Student: A glutamate sits on a loop of this target, between a lysine and a phenylalanine. What does a binder need around such a site?

The target is ArsD, the arsenical resistance operon repressor from Bacillota: MENQTKTKIIVYGLKNDAPAQSGGCGCGPEGCGPQATMGEMYDEMVADLSGKMDNLEFEFIDVMENDLDDESEVVDLMKKEFPIPYVQINDKLRFYGGISSQAIYNDITKA

The starting binder is a nanobody: QVQLQESGGGLVAAGGSLRLSCAASGNIASFQLVGWYRQAPGKERELVASIARLGYTDYADSVKGRFTISRDNAKNTVYLAMASLKPEDTAVYYCAALRPRVFGVVDLGGIEWDYWGQGTQVTVSS

Here is the predicted structure of the unmutated complex.
């Protein structure tokens, strides 16, 4: 009997800032609401997914408080002006511009 | 609807130089990213260079030091200066442009570009 390895979800962003622009419609991927910080969006995602799934690990990496590799894909996306936050699942960057529990859940459970 | 038109391709001897142009019918300065792709016969299309709205440039390893991407906002044109050309640079070269994004999926196999040019042939003879 062997336990499943944990799925690691890393969010890159600015803990105390809201995403820079939510788009012209005023709604994010999951709908309209008060503008949460990326740290608050992260905490909400953690709470939501922990209630739905087992074997998850979570980390928030504040891009101003950490020494990122200049040749990393994260830094490349930032220089190309793709909006933070970024969501990484098992060492693969998957989403930019927001944190969607539903999109993350769908990505993990897709066979 | 923005249209992209490439020009400047042709036949050139190995070691030679060419400059490709990508003229846009709209405001080139407003794109988040403009890129040059190439596709050799029987190969997949590959990104060779890109320039971001604020001027950050990025290059494939195979062309670093030989190719230079630049932008002239007054002419709504992006250029690819190609020097020290090799036969393996032979391909159809395409210009592509990306409008600003708010949210999306990261796809390492390709950015979903909003606009593509029709391509210009570059042939490098040995």
């Amino acid at each position: 009997m062997e336990n499943q390895t944990k799925t690691k979800i890393i969010v890159y962003g600015l803990k105390n800032d809201a995403p820079a622009q939510s788009g012209g419609c005023g709604c994010g991927p999951e709908g309209c609401g008060p503008q949460a910080t990326m740290g608050e969006m992260y905490d909400e995602m953690v709470a939501d997914l922990s209630g739905k799934m087992d074997n998850l690990e979570f980390e928030f990496i504040d891009v101003m408080e950490n020494d990122l590799d200049d040749e990393s894909e994260v830094v490349d996306l930032m220089k190309k002006e793709f909006p933070i936050p970024y969501v990484q699942i098992n060492d693969k960057l998957r989403f930019y511009g927001g944190i969607s529990s539903q999109a993350i859940y769908n990505d993990i459970t897709k066979a | 609807q923005v249209q992209l038109q490439e020009s400047g391709g042709g036949l050139v001897a190995a070691g030679g130089s060419l400059r490709l142009s990508c003229a846009a019918s709209g405001n080139i300065a407003s794109f988040q990213l403009v890129g040059w792709y190439r596709q050799a016969p029987g190969k997949e299309r590959e990104l060779v260079a890109s320039i971001a709205r604020l001027g950050y440039t990025d290059y494939a390893d195979s062309v670093k030091g030989r190719f230079t991407i630049s932008r002239d906002n007054a002419k709504n044109t992006v250029y690819l200066a190609m020097a020290s050309l090799k036969p393996e640079d032979t391909a159809v070269y395409y210009c592509a442009a990306l409008r600003p994004r708010v949210f999306g999926v990261v796809d390492l196999g390709g950015i979903e570009w909003d606009y593509w040019g029709q391509g210009t042939q570059v042939t490098v003879s040995s």

Tutor: That is the target's Glu81, and the binder's CDR1 and CDR2 gather around it and Lys80, while CDR3 lies along the strand from Leu93 to Tyr96. Every structure and outcome here is computed, not measured. Each round mutates the incumbent, the best design so far. Numbering is sequential along each chain; mutated residues are the binder's, and their contact partners are the target's.

Student: Ala52 grazes Lys79, Lys80 and Glu81, while Tyr56 hydrogen-bonds to Asp76 and rests on both lysines. Would Ala52Ser with Tyr56Phe hurt the grip?

Tutor: Yes, predicted binding weakens. Ser52 meets Lys80 and Phe56 keeps both lysines, but losing the hydroxyl removes the Asp76 bond, which may contribute.

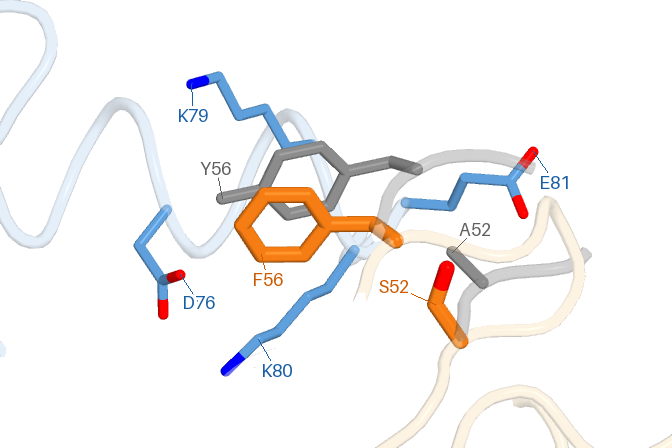
Tyr56Phe and Ala52Ser near Asp76, Lys80 and Glu81, with old side chains gray, new ones orange and target residues blue. Each close-up shows one of several predicted models, with close polar atoms joined by dashes; the text counts only contacts that most of the models share.

Student: In CDR3, Arg101 leans on Tyr96. Val106 nestles against Leu77 and Leu93 through Tyr96, pairing backbones with Arg94. Do Arg101Ile and Val106Ile improve affinity?

Tutor: No, predicted affinity drops sharply, and no reliable complex emerges. Valine's niche may be too tight for isoleucine, though losing the arginine could also be responsible.

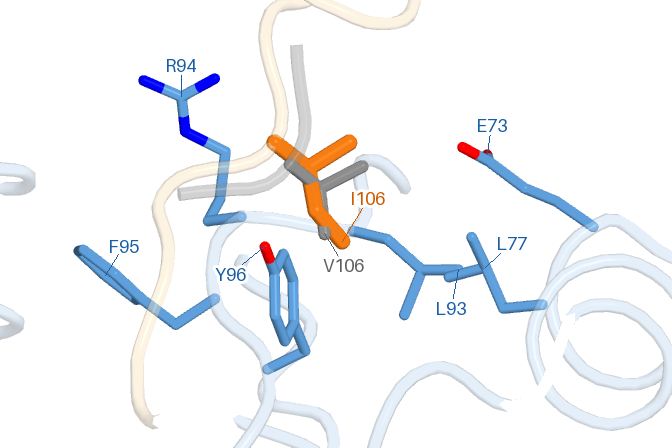
Val106Ile beside Leu77 and Leu93 through Tyr96.

Student: Gln32 hydrogen-bonds to the backbone of Lys80 and Glu81; Leu108 has no steady partner. How would you classify Gln32Asn with Leu108Asp?

Tutor: Detrimental, in the model. Asp108 gains salt bridges to Lys92 and Arg94, but Asn32 only brushes the loop, probably too short for glutamine's bonds.

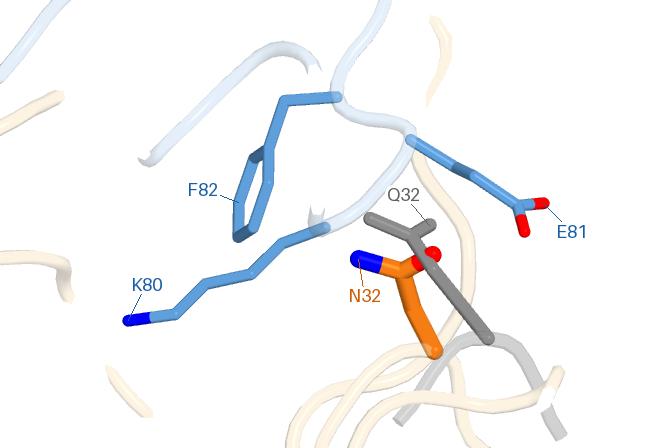
Gln32Asn beside Lys80, Glu81 and Phe82.

Student: Leu54 touches Glu81 and bonds to it through its backbone, and Leu98 rests on Phe82. Would Gln32Lys, Leu54Pro and Leu98Phe loosen the hold?

Tutor: Yes, predicted binding is far weaker, with no dependable placement. Proline lacks a backbone NH to offer Glu81, one plausible cause among these mutations.

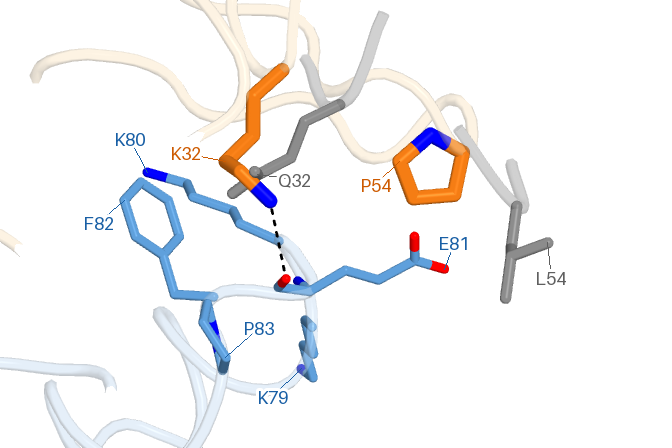
Gln32Lys and Leu54Pro along Lys79 through Pro83.

Student: Does affinity rise with Arg101Asn and Leu108Asn, replacing the Tyr96 contact and the idle leucine?

Tutor: No, it is predicted to fall. Asn101 merely skims Ser22 and Pro83, and Asn108 skims Lys92 and Arg94. Asparagine seems too short to cover Tyr96.

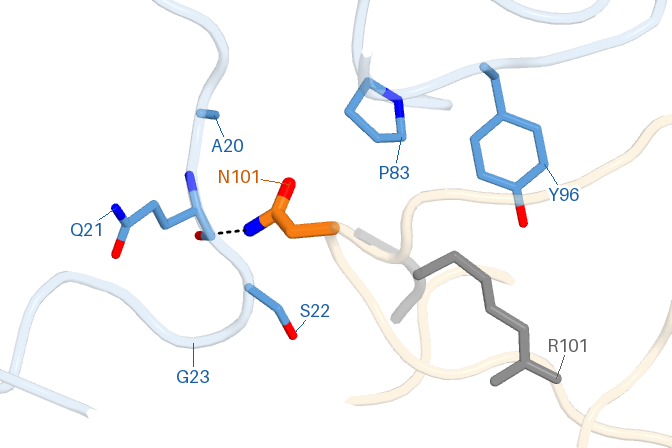
Arg101Asn near Ser22, Pro83 and Tyr96.

Student: Asp58 forms a salt bridge with Lys80, and Gly104 pairs backbones with Tyr96. What is the verdict on Asp58Gln and Gly104Asn, plus Tyr56Gln at the ring against the lysines?

Tutor: Strongly detrimental, by prediction, and the binder finds no convincing position. A charge, a ring and glycine's flexibility vanish together, so the cause stays open.

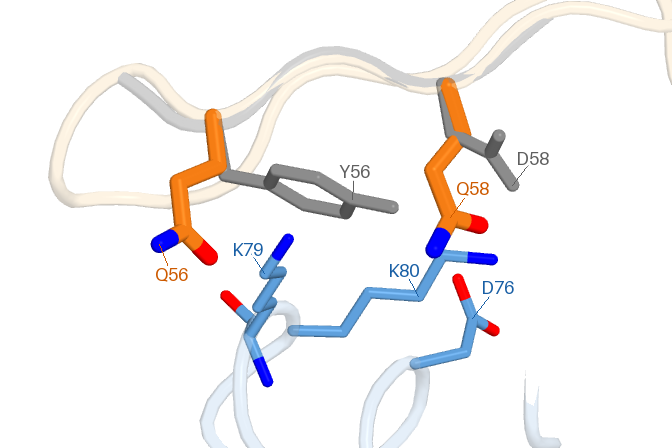
Asp58Gln and Tyr56Gln overlaid on the incumbent's pose, near Asp76, Lys79 and Lys80.

Student: Would Gln32Asn and Val106Pro, at the Lys80 loop and the Arg94 strand, harm binding?

Tutor: Yes, severely in the model, which settles on no arrangement. Asn32 still allowed a complex earlier, so suspicion falls on proline, whose backbone cannot donate a hydrogen bond to the strand.

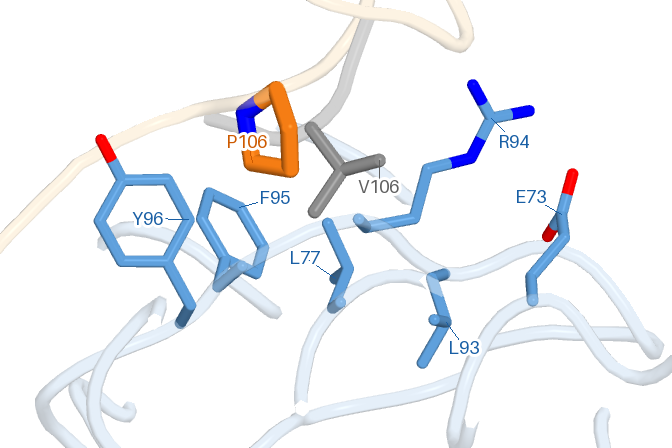
Val106Pro beside Leu77 and Leu93 through Tyr96.

Student: Arg53 holds Glu81 by a salt bridge and a backbone bond, and Ala52 sits lightly alongside. Do Ala52Leu and Arg53Ala help affinity?

Tutor: No, computed affinity plunges, leaving no trustworthy structure. Alanine cannot answer Glu81's charge, and leucine may crowd the loop.

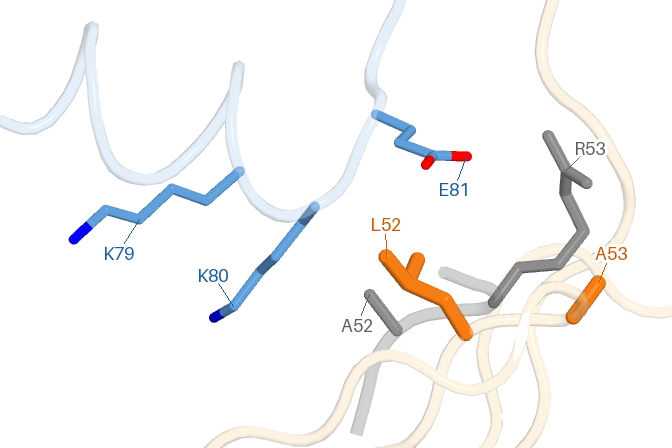
Ala52Leu and Arg53Ala beside Lys79, Lys80 and Glu81.

Student: Val105 lies against Phe95. Is Val105Arg, with Gln32Gly at the Lys80 loop, enhancing, neutral or detrimental?

Tutor: Highly detrimental, as modelled. Arg105 keeps Phe95 and reaches the target's Asp107, but approaches the positive Arg94. Gly32 gives up the loop hydrogen bonds. Repulsion and lost anchoring could both count.

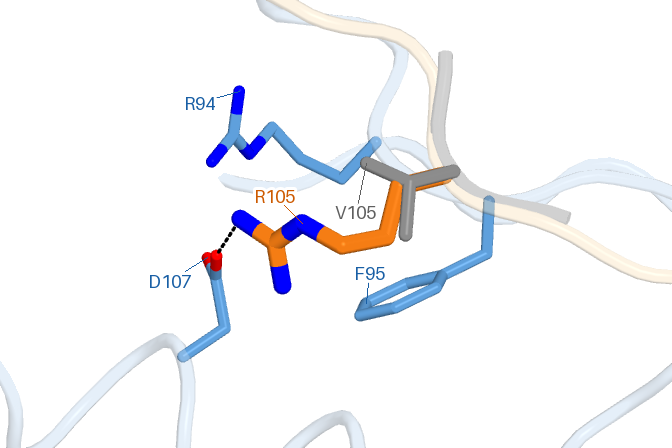
Val105Arg near the target's Arg94, Phe95 and Asp107.

Student: Asp58 pairs with Lys80 near the like-charged Asp76, Val102 touches Ser22 and Gly23, and Phe103 covers Gly97 and Gly98. Would Asp58Glu, Val102Thr and Phe103Ile hurt the grip?

Tutor: No, they are predicted to improve it, and this becomes the incumbent. Glu58 keeps the salt bridge, still near Asp76. Thr102 makes only glancing contacts, Ile103 sits on Gly97, and the binder's Arg101 gains Phe82. A slimmer residue at 103 might let CDR3 settle, but no mutation is isolated.

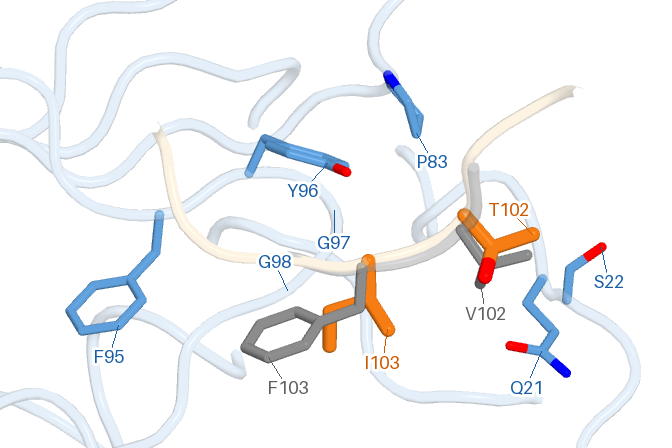
Phe103Ile and Val102Thr near Gln21, Pro83, Tyr96 and Gly97.

Student: Arg53 pairs with Glu81, Thr102 brushes Gln21, Pro83, Tyr96 and Gly97, and Gly104 bonds to Tyr96. Do Arg53Phe, Thr102Ile and Gly104Asp raise affinity?

Tutor: No, expected affinity falls steeply, and the docking becomes uncertain. Glu81 loses its counter-charge, and the strand may leave no room for aspartate.

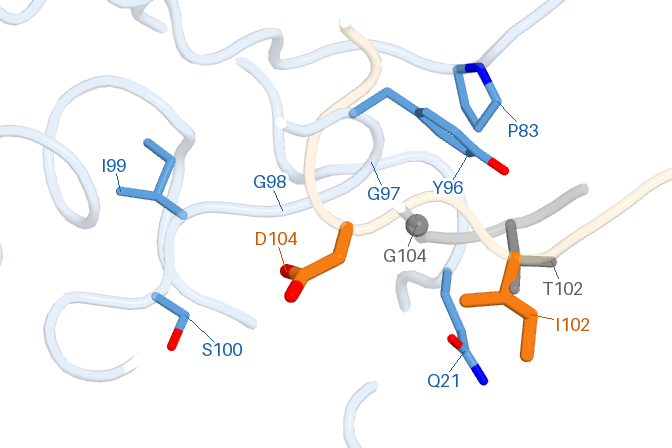
Thr102Ile and Gly104Asp overlaid on the incumbent's pose, near Gln21 and Tyr96 through Ser100.

Student: Arg101 now spans Phe82 and Tyr96, and Val105 touches Phe95. How do Arg101Ile and Val105Trp rate?

Tutor: Very detrimental, the prediction says. Ile101 meets Gln21, Pro83 and Tyr96, while Trp105 spreads from Phe95 to Gly98, Ser100 and Ala103. The binder shifts, and its Gln32 and Arg53 stop packing against Glu81. The added bulk may lever it out of place.

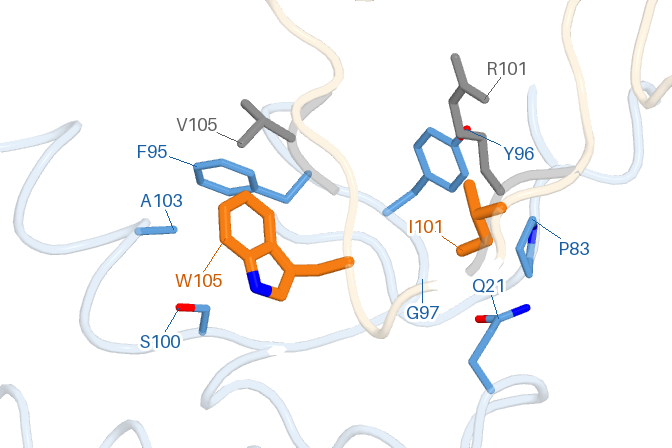
Val105Trp and Arg101Ile, with the old binder overlaid, near Pro83, Phe95 and Tyr96.

Student: Tyr56 rests on Lys79 and Lys80, and Gly104 lies against Tyr96. Would Tyr56Gln with Gly104Phe weaken binding?

Tutor: Yes, greatly, and the prediction offers no credible complex. A ring where the backbones meet could block their pairing, though the lost tyrosine may matter too.

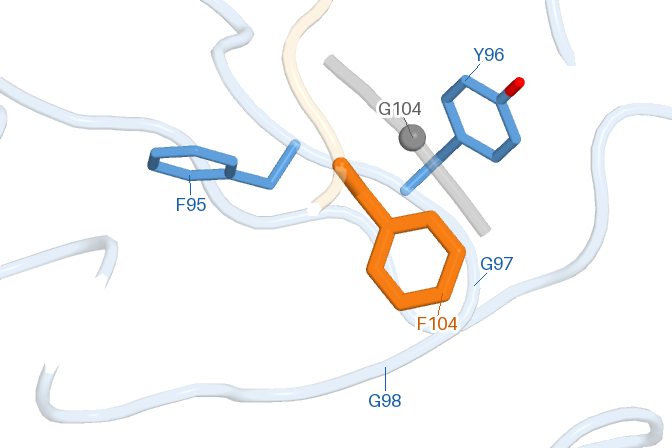
Gly104Phe beside Phe95 through Gly98.

Student: Thr102 has just those faint contacts, and Gly110 has no lasting ones. Is affinity better with Thr102Val and Gly110Glu?

Tutor: Yes, predicted affinity improves, giving a new incumbent. The restored Val102 grazes the same residues as threonine, and Glu110 finds no steady partner. The contacts do not explain the gain.

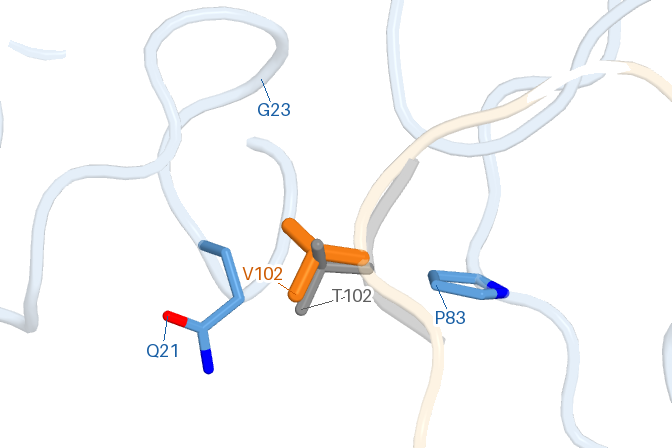
Thr102Val near Gln21, Gly23 and Pro83.

Student: Ser50 just reaches Lys80, and Gly104 still bonds to Tyr96. How would you class Ser50Ile with Gly104Lys?

Tutor: As markedly detrimental in the model. Ile50 presses on Lys80. Lys104 finds the target's Asp107, but nears Arg94 and loses the Tyr96 bond. Neighbouring CDR3 contacts go too, suggesting that a side chain here disturbs the strand pairing.

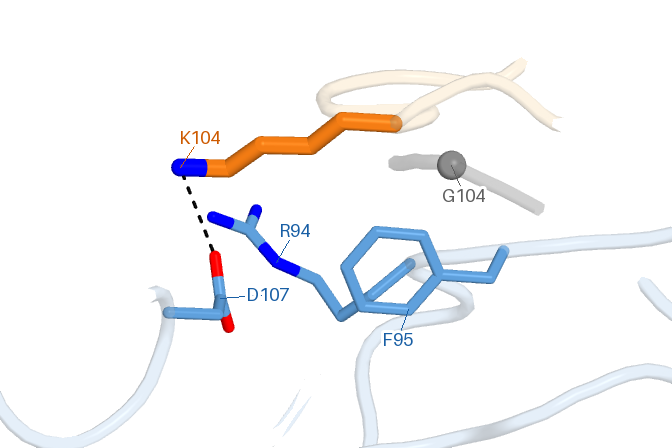
Gly104Lys, with the old binder overlaid, near the target's Arg94, Phe95 and Asp107.

Student: Leu54 bonds to Glu81, and Val106 fills its niche by Leu77 and Phe95. Would Leu54Lys and Val106Glu cost any grip?

Tutor: Yes, a great deal of predicted grip. Lys54 gains a salt bridge to Glu81, but the binder slides, and Glu106 pairs backbones with Tyr96 instead of Arg94. The largely greasy niche probably rejects a charge.

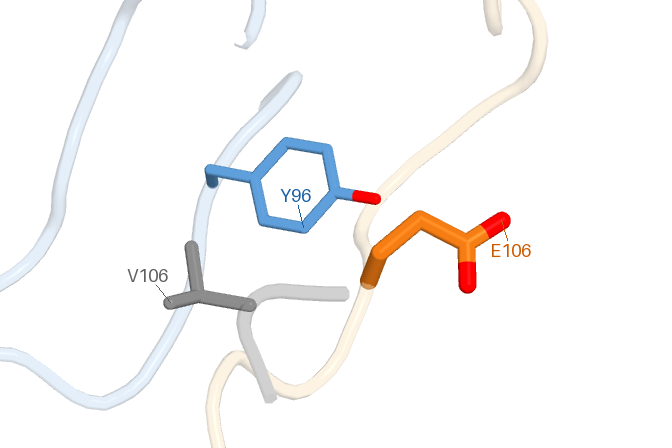
Val106Glu, with the old binder overlaid, beside Tyr96.

Student: Gln32 bonds to Lys80's backbone and touches Glu81; Glu58 pairs with Lys80. Do Gln32Leu and Glu58Asp strengthen affinity?

Tutor: No, modelled affinity collapses, with no well-defined complex. Aspartate was compatible with the starting interface, so the likelier cause is leucine's inability to make that hydrogen bond.

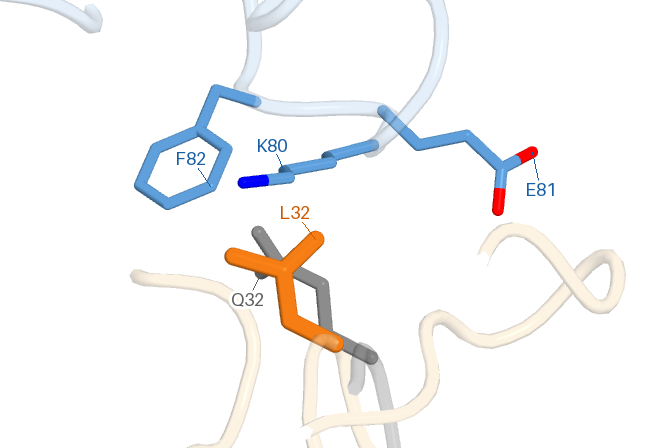
Gln32Leu beside Lys80, Glu81 and Phe82.

Student: Leu33 contacts Lys80 and Phe82, and Arg101 contacts Phe82 and Tyr96. Which class fits Leu33Phe with Arg101Ala?

Tutor: Detrimental by a wide predicted margin. Phe33 keeps only Phe82, and Ala101 scarcely reaches Gln21 and Gly97. Binder residues 55 and 56 gain backbone bonds to Glu81, but Arg53's salt bridge and Gln32's bond disappear. The changes in size may upset the fit around that loop.

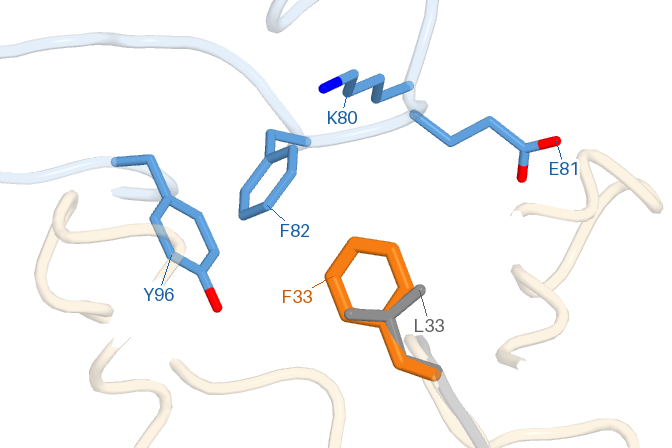
Leu33Phe, with the old binder overlaid, near Lys80, Glu81, Phe82 and Tyr96.

Student: Leu54 sits on Glu81, Tyr56 on Lys79, and Arg101 on Phe82 and Tyr96. Would Leu54Thr, Tyr56Gln and Arg101Met hurt binding?

Tutor: Yes, predicted binding is much weaker, and no placement is secure. Every variant carrying Gln56 behaves this way, hinting that the ring matters, though it never changes alone.

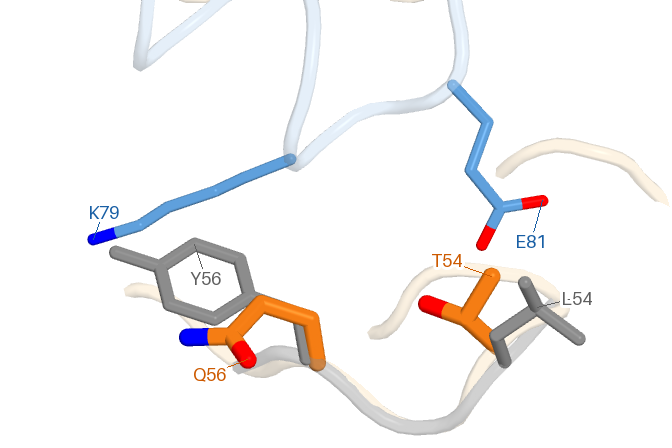
Tyr56Gln and Leu54Thr overlaid on the incumbent's pose, near Lys79 and Glu81.

Student: Which design comes out best overall?

Tutor: The incumbent carrying Asp58Glu, Phe103Ile and Gly110Glu, with valine back at 102. Its predicted binding is far better than the start's, and its modelled interface is confident.

Its sequence is: QVQLQESGGGLVAAGGSLRLSCAASGNIASFQLVGWYRQAPGKERELVASIARLGYTEYADSVKGRFTISRDNAKNTVYLAMASLKPEDTAVYYCAALRPRVIGVVDLGEIEWDYWGQGTQVTVSS

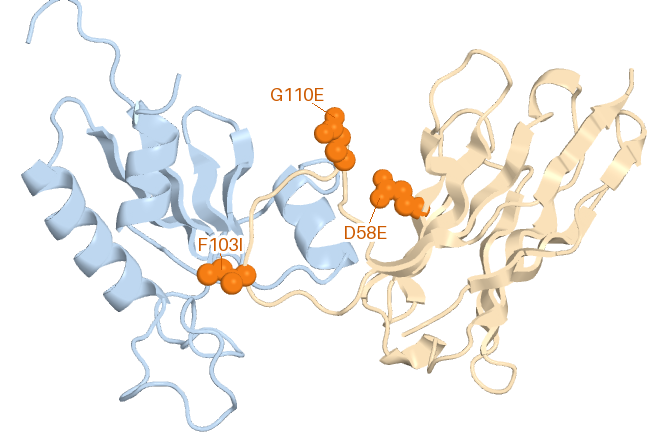
The whole final complex, with the target pale blue, the binder pale orange and side chains that differ from the start as orange spheres.

Student: So what does this target want from a binder?

Tutor: The predictions favor two anchors, though mutations always come in groups, so individual roles are inferred. At the target's Lys79 to Phe82, they favor the binder's Gln32 for hydrogen bonding, Arg53 opposite Glu81 and an acid at 58 opposite Lys80. Leu33, Leu54 and Tyr56 supply packing, and Leu54 adds a backbone bond.

Along the target's Leu93 to Tyr96, they favor backbone pairing through Gly104 and Val106, with compact nonpolar side chains at binder positions 105 and 106. Ile103 suits Gly97 and Gly98, and the long Arg101 spans Phe82 and Tyr96.

They disfavor any side chain tried at 104, proline where the backbone must bond, charge or extra bulk at 105 and 106, and new salt bridges gained at the expense of either anchor.